Client: The target is a glutaredoxin, a small redox protein, from Nitrosopumilales. Its sequence is: MEKIIVFVVPAVNGHLKIIQSNLKMNHKIEILTTPSCGNCKVVEAMLDEMNIKYTVIDVTEKPEYLEKYPIFTAPGVVIDDKLVFTGIPKKHELLEKLSA

My starting antibody Fv is: VH: QVQLVQSGAEVKKPGSSVKVSCKASGGSFSSYSFGWVRQAPGQGLEWMGVIMPIFGIADYPQRFQGRVTITADESTATAYMELRSLRSDDTAVYYCARRGPLSRGTAAYDYWGQGTLVTVSS VL: DIQMTQSPSSLSASVGDRVTITCRASDMIYRSLNWYQHKPGEAPKLLIYSASSLQTGVPSRFSGSGSGTDFTLTINNLQPEDFATYYCQQYYSNTSSFGGGTKVEIK

Computed backbone of the complex, before any changes:
């Protein structure tokens, strides 16, 4: 279950570089949210745009998630049972974590 | 009405520690987060850290890692901030503040203690 | 840690003036910004949360705007009680931070 992501970045020699990543679709992704969280919607939209599956966890309904994954403001991004990001991840950093 | 009442002013010598208390009344304690903010003379507000009392989980800015410990006692509805290895530039007014519940999503400090003056001098 | 830069550090104004205070984040914080008022001998007071939302009990002459990295607090029709120091605060990351403050003084 892999998806190829391609993006273009500047290279040191003045040329454009194409970066191709194999996105692994078998990651377990949980977004720690609160009601009316604008930044959480940004993360969800980012994942939806990349067609990546995820689960939304409302930490006010499931407070045990805060004990295991401490956040003081939403969102939190849990990947394979580890809190990997707090806040909105930069897109390239998220893709790096999801690539083999 | 939510009130945060802090311990009284302290005078400390360099190298010692100070522990300031913040007792909450008029509302729930454990479901909120409590932050600590200080202001040295002629300086701006400086964020020192936060605690989630229900789990005893705290976080600190990098500059205070290792010197500050923030704790809470649910049975007395009291938060504490301990600052160790005091220096003269730690002279400041120290405030505790309560964040609104996480469900509101704003992380704003809407209730503040009266402040505690800590003076560090030889 | 995210750094917050306020400008100006101080300004002089008269009752009735419109004043504008800016705050810049060192990294993208979207709308995760609060504004506080602080007067000597008093605790800070929340004015604006989520960049532009007015806190209950705060006069409508206060307004906040901006998103991303650049934010503005505006005070219309400055009143005698508005002479204070104003601080922005980011809450985007678990480790919050304040701007350096803007002191608004009577001219």
């Amino acid at each position: 279950m892999e998806k190829i992501i391609v993006f273009v970045v500047p290279a040191v020699n003045g040329h454009l570089k194409i970066i191709q990543s194999n996105l692994k679709m078998n990651h377990k992704i949980e977004i720690l949210t609160t009601p009316s969280c604008g930044n959480c919607k940004v993360v969800e939209a980012m994942l939806d745009e990349m067609n990546i599956k995820y689960t939304v966890i409302d930490v006010t309904e499931k407070p045990e998630y805060l004990e295991k994954y401490p956040i003081f403001t939403a969102p939190g991004v849990v990947i394979d049972d580890k809190l990997v990001f707090t806040g909105i991840p930069k897109k390239h950093e998220l893709l790096e974590k999801l690539s083999a | 009405q939510v009130q945060l009442v802090q311990s009284g002013a302290e005078v400390k010598k360099p190298g010692s520690s100070v522990k300031v208390s913040c007792k909450a009344s008029g509302g729930s304690f454990s479901s909120y987060s409590f932050g600590w903010v200080r202001q040295a003379p002629g300086q701006g507000l400086e964020w020192m850290g936060v605690i989630m009392p229900i789990f005893g989980i705290a976080d600190y800015p990098q500059r205070f890692q290792g010197r500050v410990t923030i704790t809470a006692d649910e049975s007395t509805a009291t938060a504490y901030m301990e600052l160790r290895s005091l220096r003269s530039d730690d002279t400041a007014v120290y405030y505790c503040a309560r964040r609104g519940p996480l469900s509101r999503g704003t992380a704003a400090y809407d209730y503040w203690g009266q402040g505690t003056l800590v003076t560090v001098s030889s | 840690d995210i750094q917050m830069t306020q400008s100006p550090s101080s300004l002089s104004a008269s009752v009735g003036d419109r004043v504008t205070i800016t705050c810049r984040a060192s990294d993208m914080i979207y709308r995760s910004l609060n504004w506080y008022q602080h007067k000597p001998g008093e605790a800070p007071k929340l004015l604006i949360y989520s960049a532009s939302s007015l806190q209950t009990g705060v006069p409508s002459r206060f307004s906040g705007s901006g998103s991303g990295t650049d934010f503005t607090l505006t005070i219309n029709n400055l009143q005698p009680e508005d002479f204070a120091t104003y601080y922005c605060q980011q809450y985007y990351s678990n480790t919050s931070s304040f701007g350096g403050g803007t002191k608004v003084e009577i001219k």

Where does it sit?

Consultant: On a mostly loop-built surface spanning target P70 to T73 and G87 to K90, flanked by helix residues such as N39, L66 and E67. All structures and binding effects here are computed, not measured. Numbering is sequential along each chain.

Client: The first candidate is heavy-chain L102P with light-chain Y91D. How does it fare?

Consultant: The predicted effect is strongly negative, with no reliable pose. In CDR-H3, L102 packs against target T34, L66 and T73, while Y91 in CDR-L3 only grazes T73. Proline may distort its loop, though the two substitutions are not separated here.

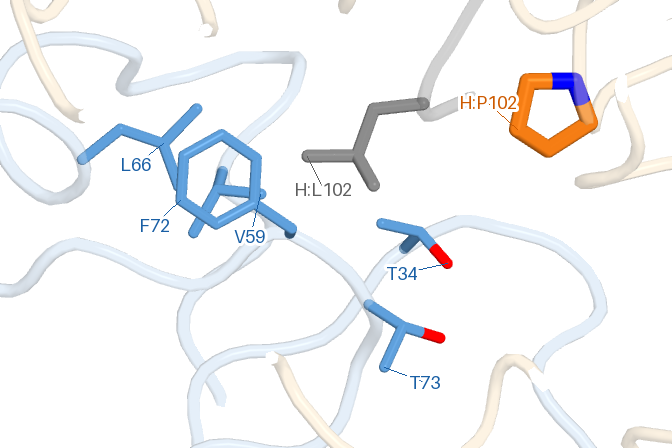
Heavy-chain L102P near target T34, L66 and T73, with the old side chain gray, the new one orange and target residues blue. Dashes in these pictures mark polar contacts in a single prediction; the text counts only contacts that most of the models share.

Client: What about light-chain D27Q?

Consultant: Its predicted effect is negative, and the pose becomes uncertain. D27 in CDR-L1 forms a salt bridge with target K90, which neutral glutamine cannot reproduce.

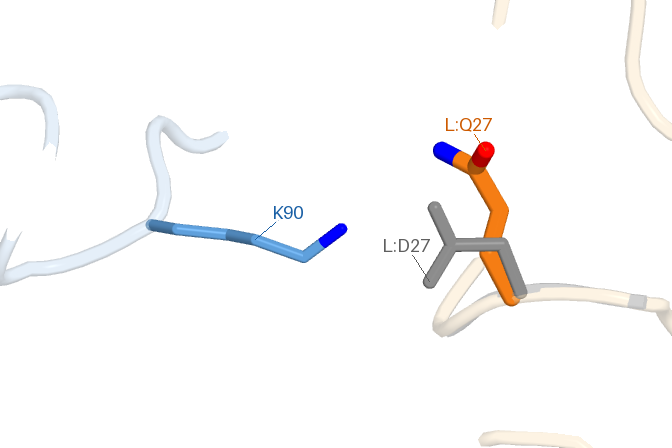
Light-chain D27Q beside target K90.

Client: And light-chain Y30I?

Consultant: A large negative effect is predicted, without a dependable pose. This CDR-L1 tyrosine rests against target I88, and shorter, branched isoleucine probably cannot replace its broad ring.

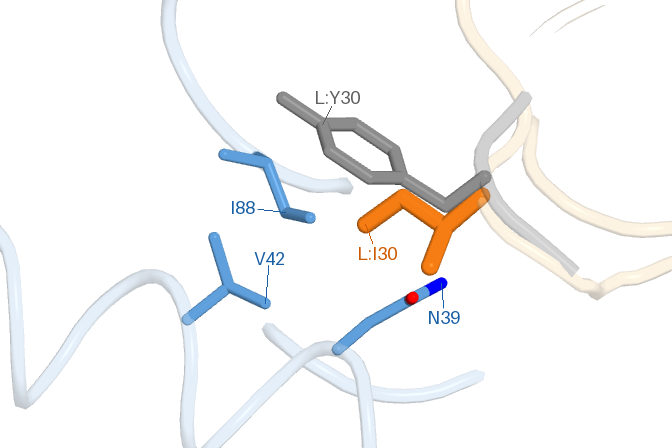
Light-chain Y30I with target N39, V42 and I88.

Client: Heavy-chain L102M with light-chain Y91D?

Consultant: The predicted effect is positive, so this becomes the parent sequence. M102 packs against target T34 and T60, and D91 makes a backbone hydrogen bond to T73, although heavy-chain R99 and S103 lose packing. Either substitution could supply the gain. Since Y91D also accompanies the proline, flexible methionine evidently suits position 102 better than that rigid ring.

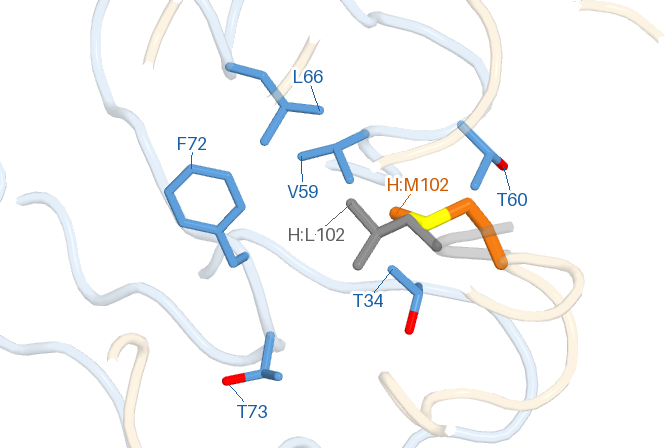
Heavy-chain L102M among target T34, T60, L66 and T73.

Client: Heavy-chain R104N with light-chain S32R?

Consultant: Together their predicted effect is sharply negative, leaving no trustworthy pose. R104 in CDR-H3 merely brushes target P35 and S36, whereas S32 in CDR-L1 hydrogen-bonds to N39. Arginine may crowd that spot, but either change could be responsible.

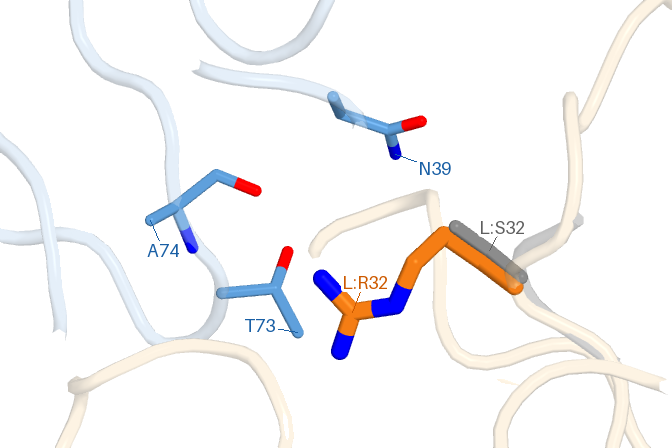
Light-chain S32R near target N39, T73 and A74.

Client: What does light-chain Y92F do?

Consultant: On this parent sequence the predicted effect is strongly negative, and no pose is convincing. Y92 in CDR-L3 packs on target G87 and hydrogen-bonds to the I88 backbone. Phenylalanine removes only the hydroxyl, so the size of the drop is hard to explain.

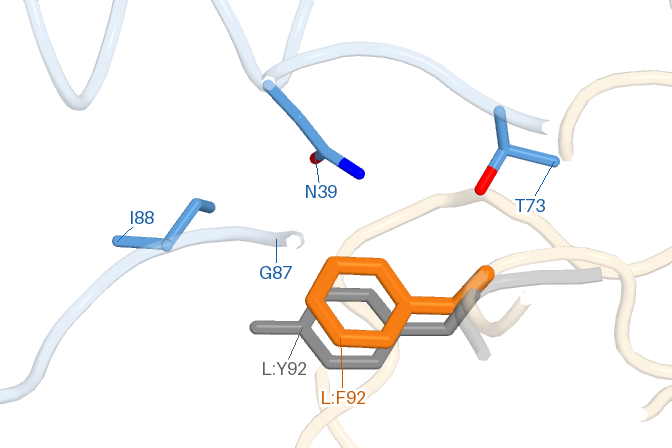
Light-chain Y92F beside target G87 and I88.

Client: Heavy-chain I54K?

Consultant: This has a positive predicted effect and joins the parent sequence. I54 in CDR-H2 has no consistent contact, and lysine only skims target P63, which heavy-chain F55 stops touching. The benefit may be indirect: heavy-chain R99 regains packing on target F72, light-chain D27 picks up the K90 salt bridge again, and light-chain Y30 reaches V42.

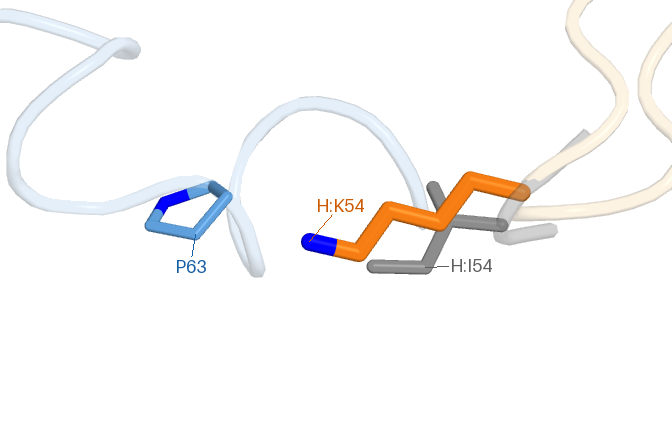
Heavy-chain I54K near target P63.

Client: Heavy-chain V50Y/R99M?

Consultant: The pair's predicted effect is heavily negative, with no reliable pose. V50 in CDR-H2 and R99 in CDR-H3 both pack on target F72, and R99 hydrogen-bonds to its backbone and to T73. Tyrosine may overfill the space, but this candidate cannot apportion the loss.

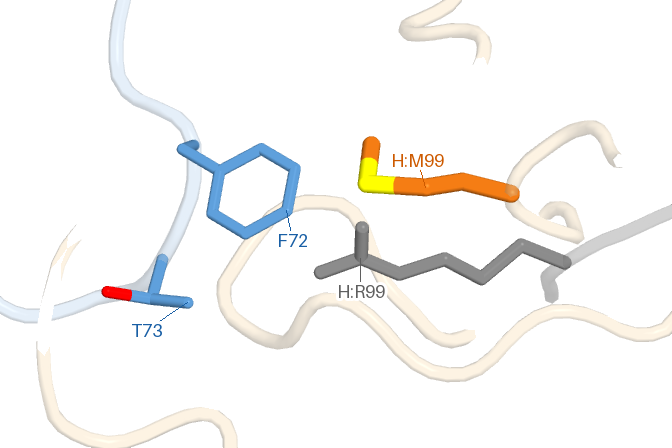
Heavy-chain R99M beside target F72 and T73.

Client: Heavy-chain M52R?

Consultant: Here the predicted effect is negative. M52 in CDR-H2 packs against target L66 and F72. Arginine keeps F72 and adds a hydrogen bond to the I71 backbone, but gives up L66, while heavy-chain R99 loses its F72 packing. The new bond apparently does not compensate.

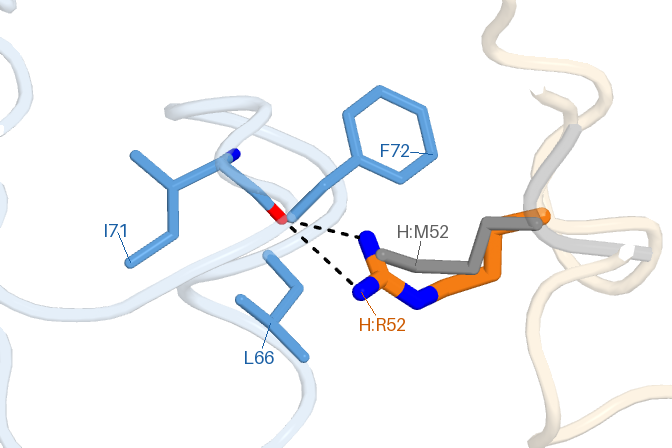
Heavy-chain M52R with target L66, I71 and F72.

Client: Heavy-chain M102F with light-chain Y92E?

Consultant: The predicted effect is about neutral, so the parent sequence stays. M102 by now touches target T34, I71 and F72, and phenylalanine adds V59, L66 and T73. E92 keeps G87 and the I88 backbone bond but loses packing on I88, and light-chain D91 loses its T73 bond. Gains and losses may cancel.

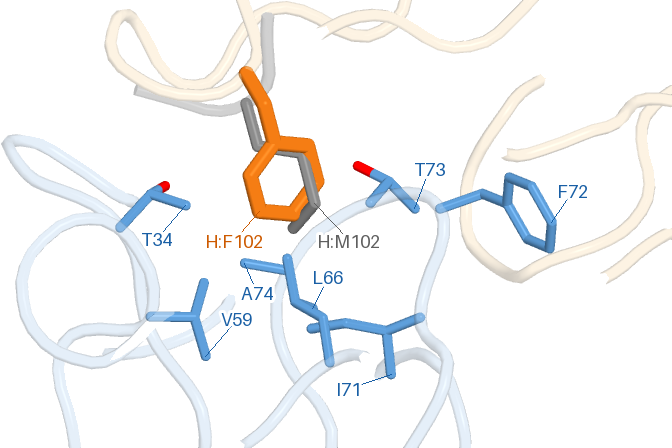
Heavy-chain M102F among target T34, V59, L66, I71, F72 and T73.

Client: Heavy-chain M102R?

Consultant: A strongly negative effect is predicted, and the pose is unresolved. Methionine lies against target T34, I71 and F72, a largely nonpolar patch where burying a charge is probably costly.

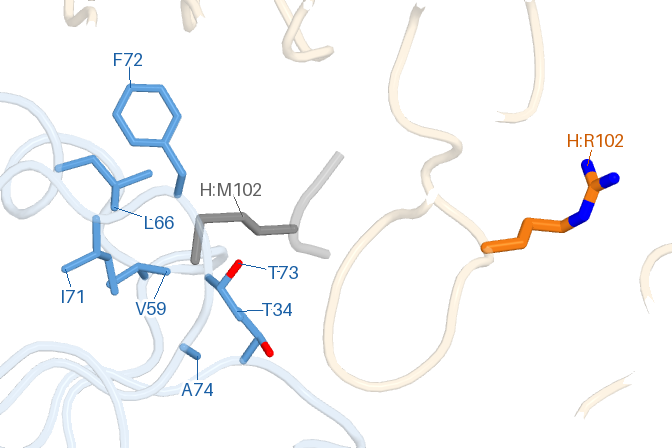
Heavy-chain M102R near target T34, I71 and F72.

Client: Heavy-chain M52R together with light-chain Y92F?

Consultant: The predicted effect is positive, and both enter the parent sequence. R52 bonds to the target I71 backbone while retaining both L66 and F72. F92 packs on G87 and I88 without the hydrogen bond, and heavy-chain R99 loses its F72 packing. Each substitution alone is unfavorable, Y92F on an earlier parent sequence, so context seems to matter; the contacts do not fully explain why.

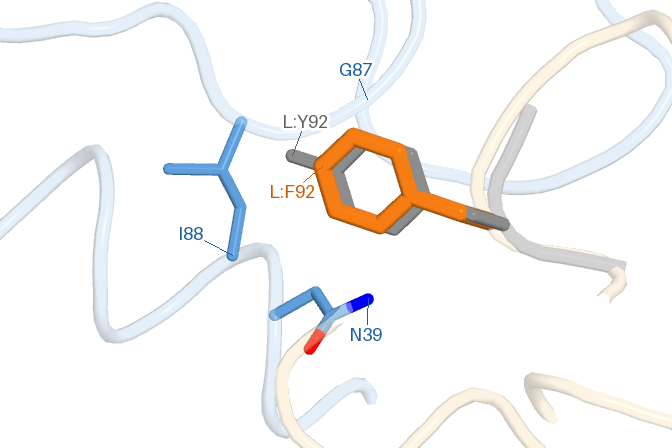
Light-chain Y92F with target N39, G87 and I88.

Client: Heavy-chain V50A?

Consultant: Its predicted effect is very negative, with no credible pose. Valine supports target F72, and alanine probably leaves a gap beside the ring.

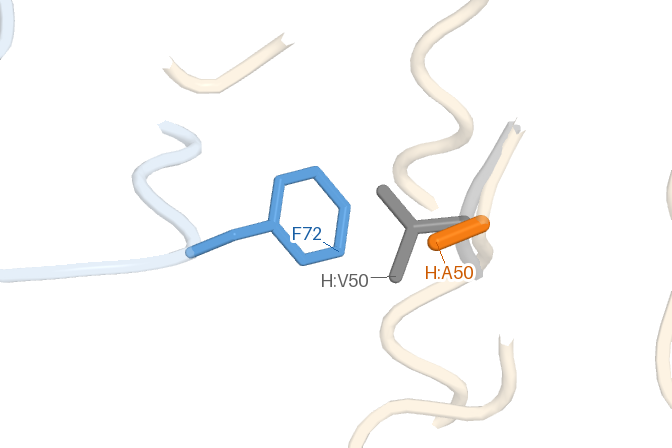
Heavy-chain V50A beside target F72.

Client: Heavy-chain T106H with light-chain S93T?

Consultant: Jointly they have a large negative predicted effect and no settled pose. T106 in CDR-H3 has no lasting contact, while S93 in CDR-L3 sits against target T86. Added bulk could disturb either loop, but the cause is unclear.

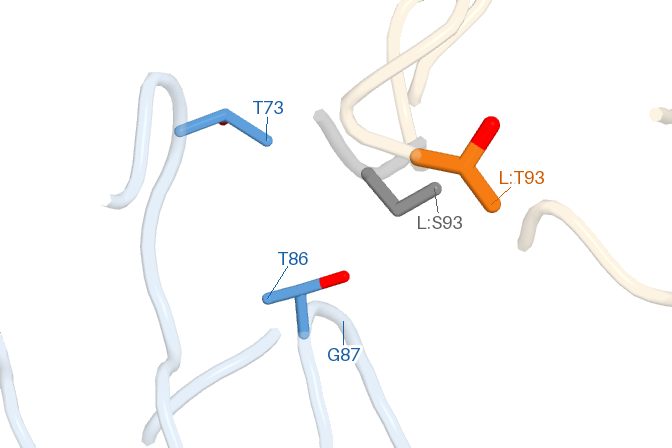
Light-chain S93T near target T73, T86 and G87.

Client: Light-chain S32L?

Consultant: The predicted effect is strongly negative, without a dependable pose. Leucine cannot make serine's hydrogen bond to target N39. Taken with the S32R candidate, this suggests a place for a small polar residue.

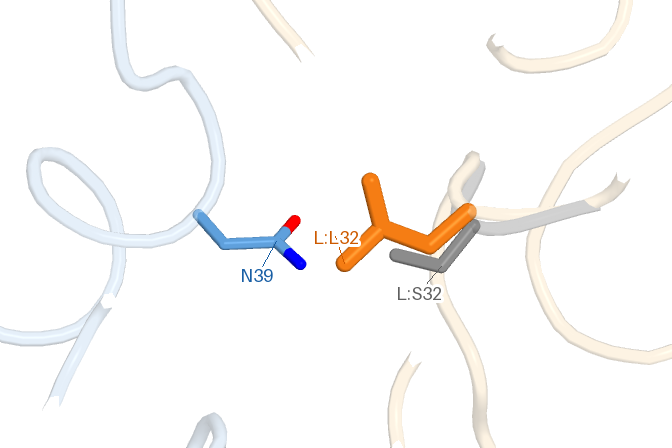
Light-chain S32L beside target N39.

Client: Heavy-chain I57R/G105N?

Consultant: For these the predicted effect is steeply negative, and the pose is uncertain. I57 in CDR-H2 packs against target E67 and P70, while G105 in CDR-H3 grazes T34 and P35. Lost packing or a less flexible loop could each account for it.

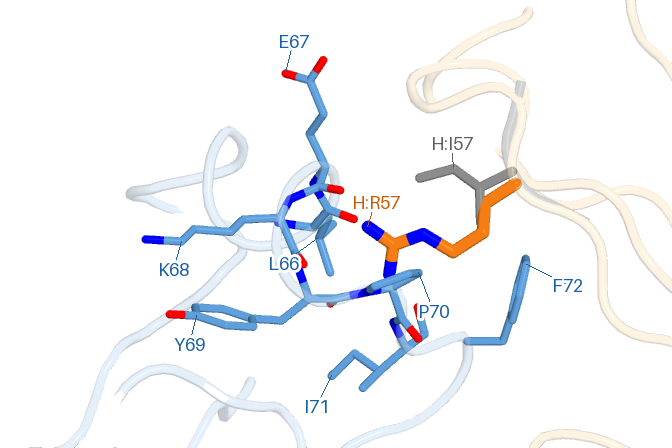
Heavy-chain I57R near target E67, P70 and F72.

Client: Heavy-chain R99M by itself?

Consultant: The predicted effect is positive, and it is carried forward. Arginine's remaining contact is a hydrogen bond to the target F72 backbone, and methionine only brushes F72. The contacts do not explain the gain, though removing a charge near R52 may help. This points toward V50Y as the problem in the earlier pair, albeit on a different parent sequence.

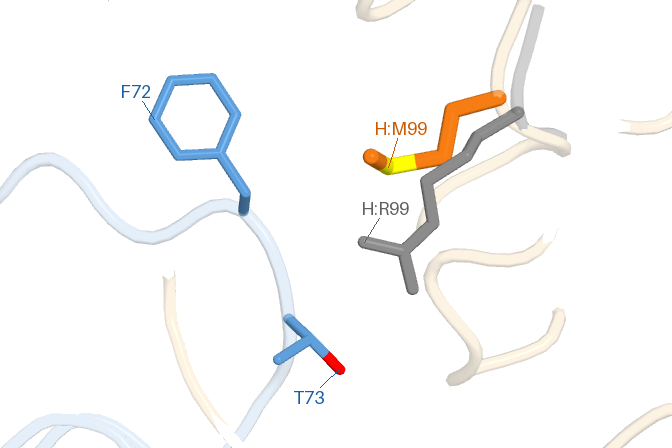
Heavy-chain R99M with target F72 and T73.

Client: Which design is best overall?

Consultant: That last candidate, with heavy-chain M52R/I54K/R99M/L102M and light-chain Y91D/Y92F. It has a confidently modelled interface and is predicted to bind far better than the start.

Its sequence is: VH: QVQLVQSGAEVKKPGSSVKVSCKASGGSFSSYSFGWVRQAPGQGLEWMGVIRPKFGIADYPQRFQGRVTITADESTATAYMELRSLRSDDTAVYYCARMGPMSRGTAAYDYWGQGTLVTVSS VL: DIQMTQSPSSLSASVGDRVTITCRASDMIYRSLNWYQHKPGEAPKLLIYSASSLQTGVPSRFSGSGSGTDFTLTINNLQPEDFATYYCQQDFSNTSSFGGGTKVEIK

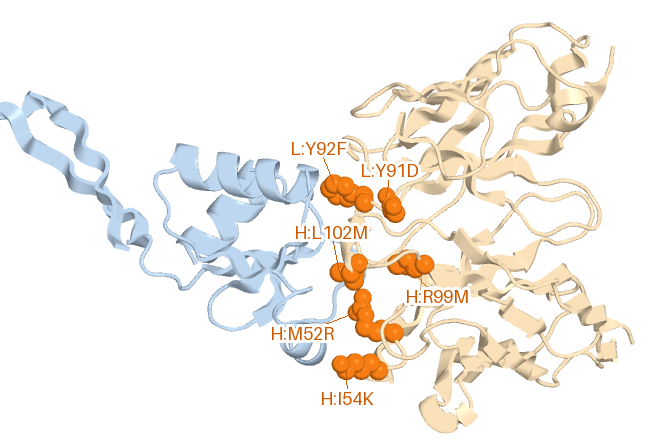
The final complex, with the target pale blue, the binder pale orange and side chains that differ from the start as orange spheres.

Client: So what does this target want from a binder?

Consultant: The predictions favor enclosing target F72 with heavy-chain S33, V50 and R52 and light-chain N94, with R52 and N94 also hydrogen-bonding to the backbone from P70 to F72. Heavy-chain F55 and I57 cover target L66, E67 and P70, and heavy-chain 102 suits a nonpolar side chain such as methionine against T34. At heavy-chain 54 and 99, lysine and methionine are favored despite little direct contact.

On the light chain, they favor an acid at 27 for target K90, aromatic rings at 30 and 92 around I88, and small polar serine at 32 for N39. They disfavor proline or arginine at heavy-chain 102, resizing heavy-chain V50, and bulk at light-chain 32. Heavy-chain R52 and light-chain F92 are favored only as a pair.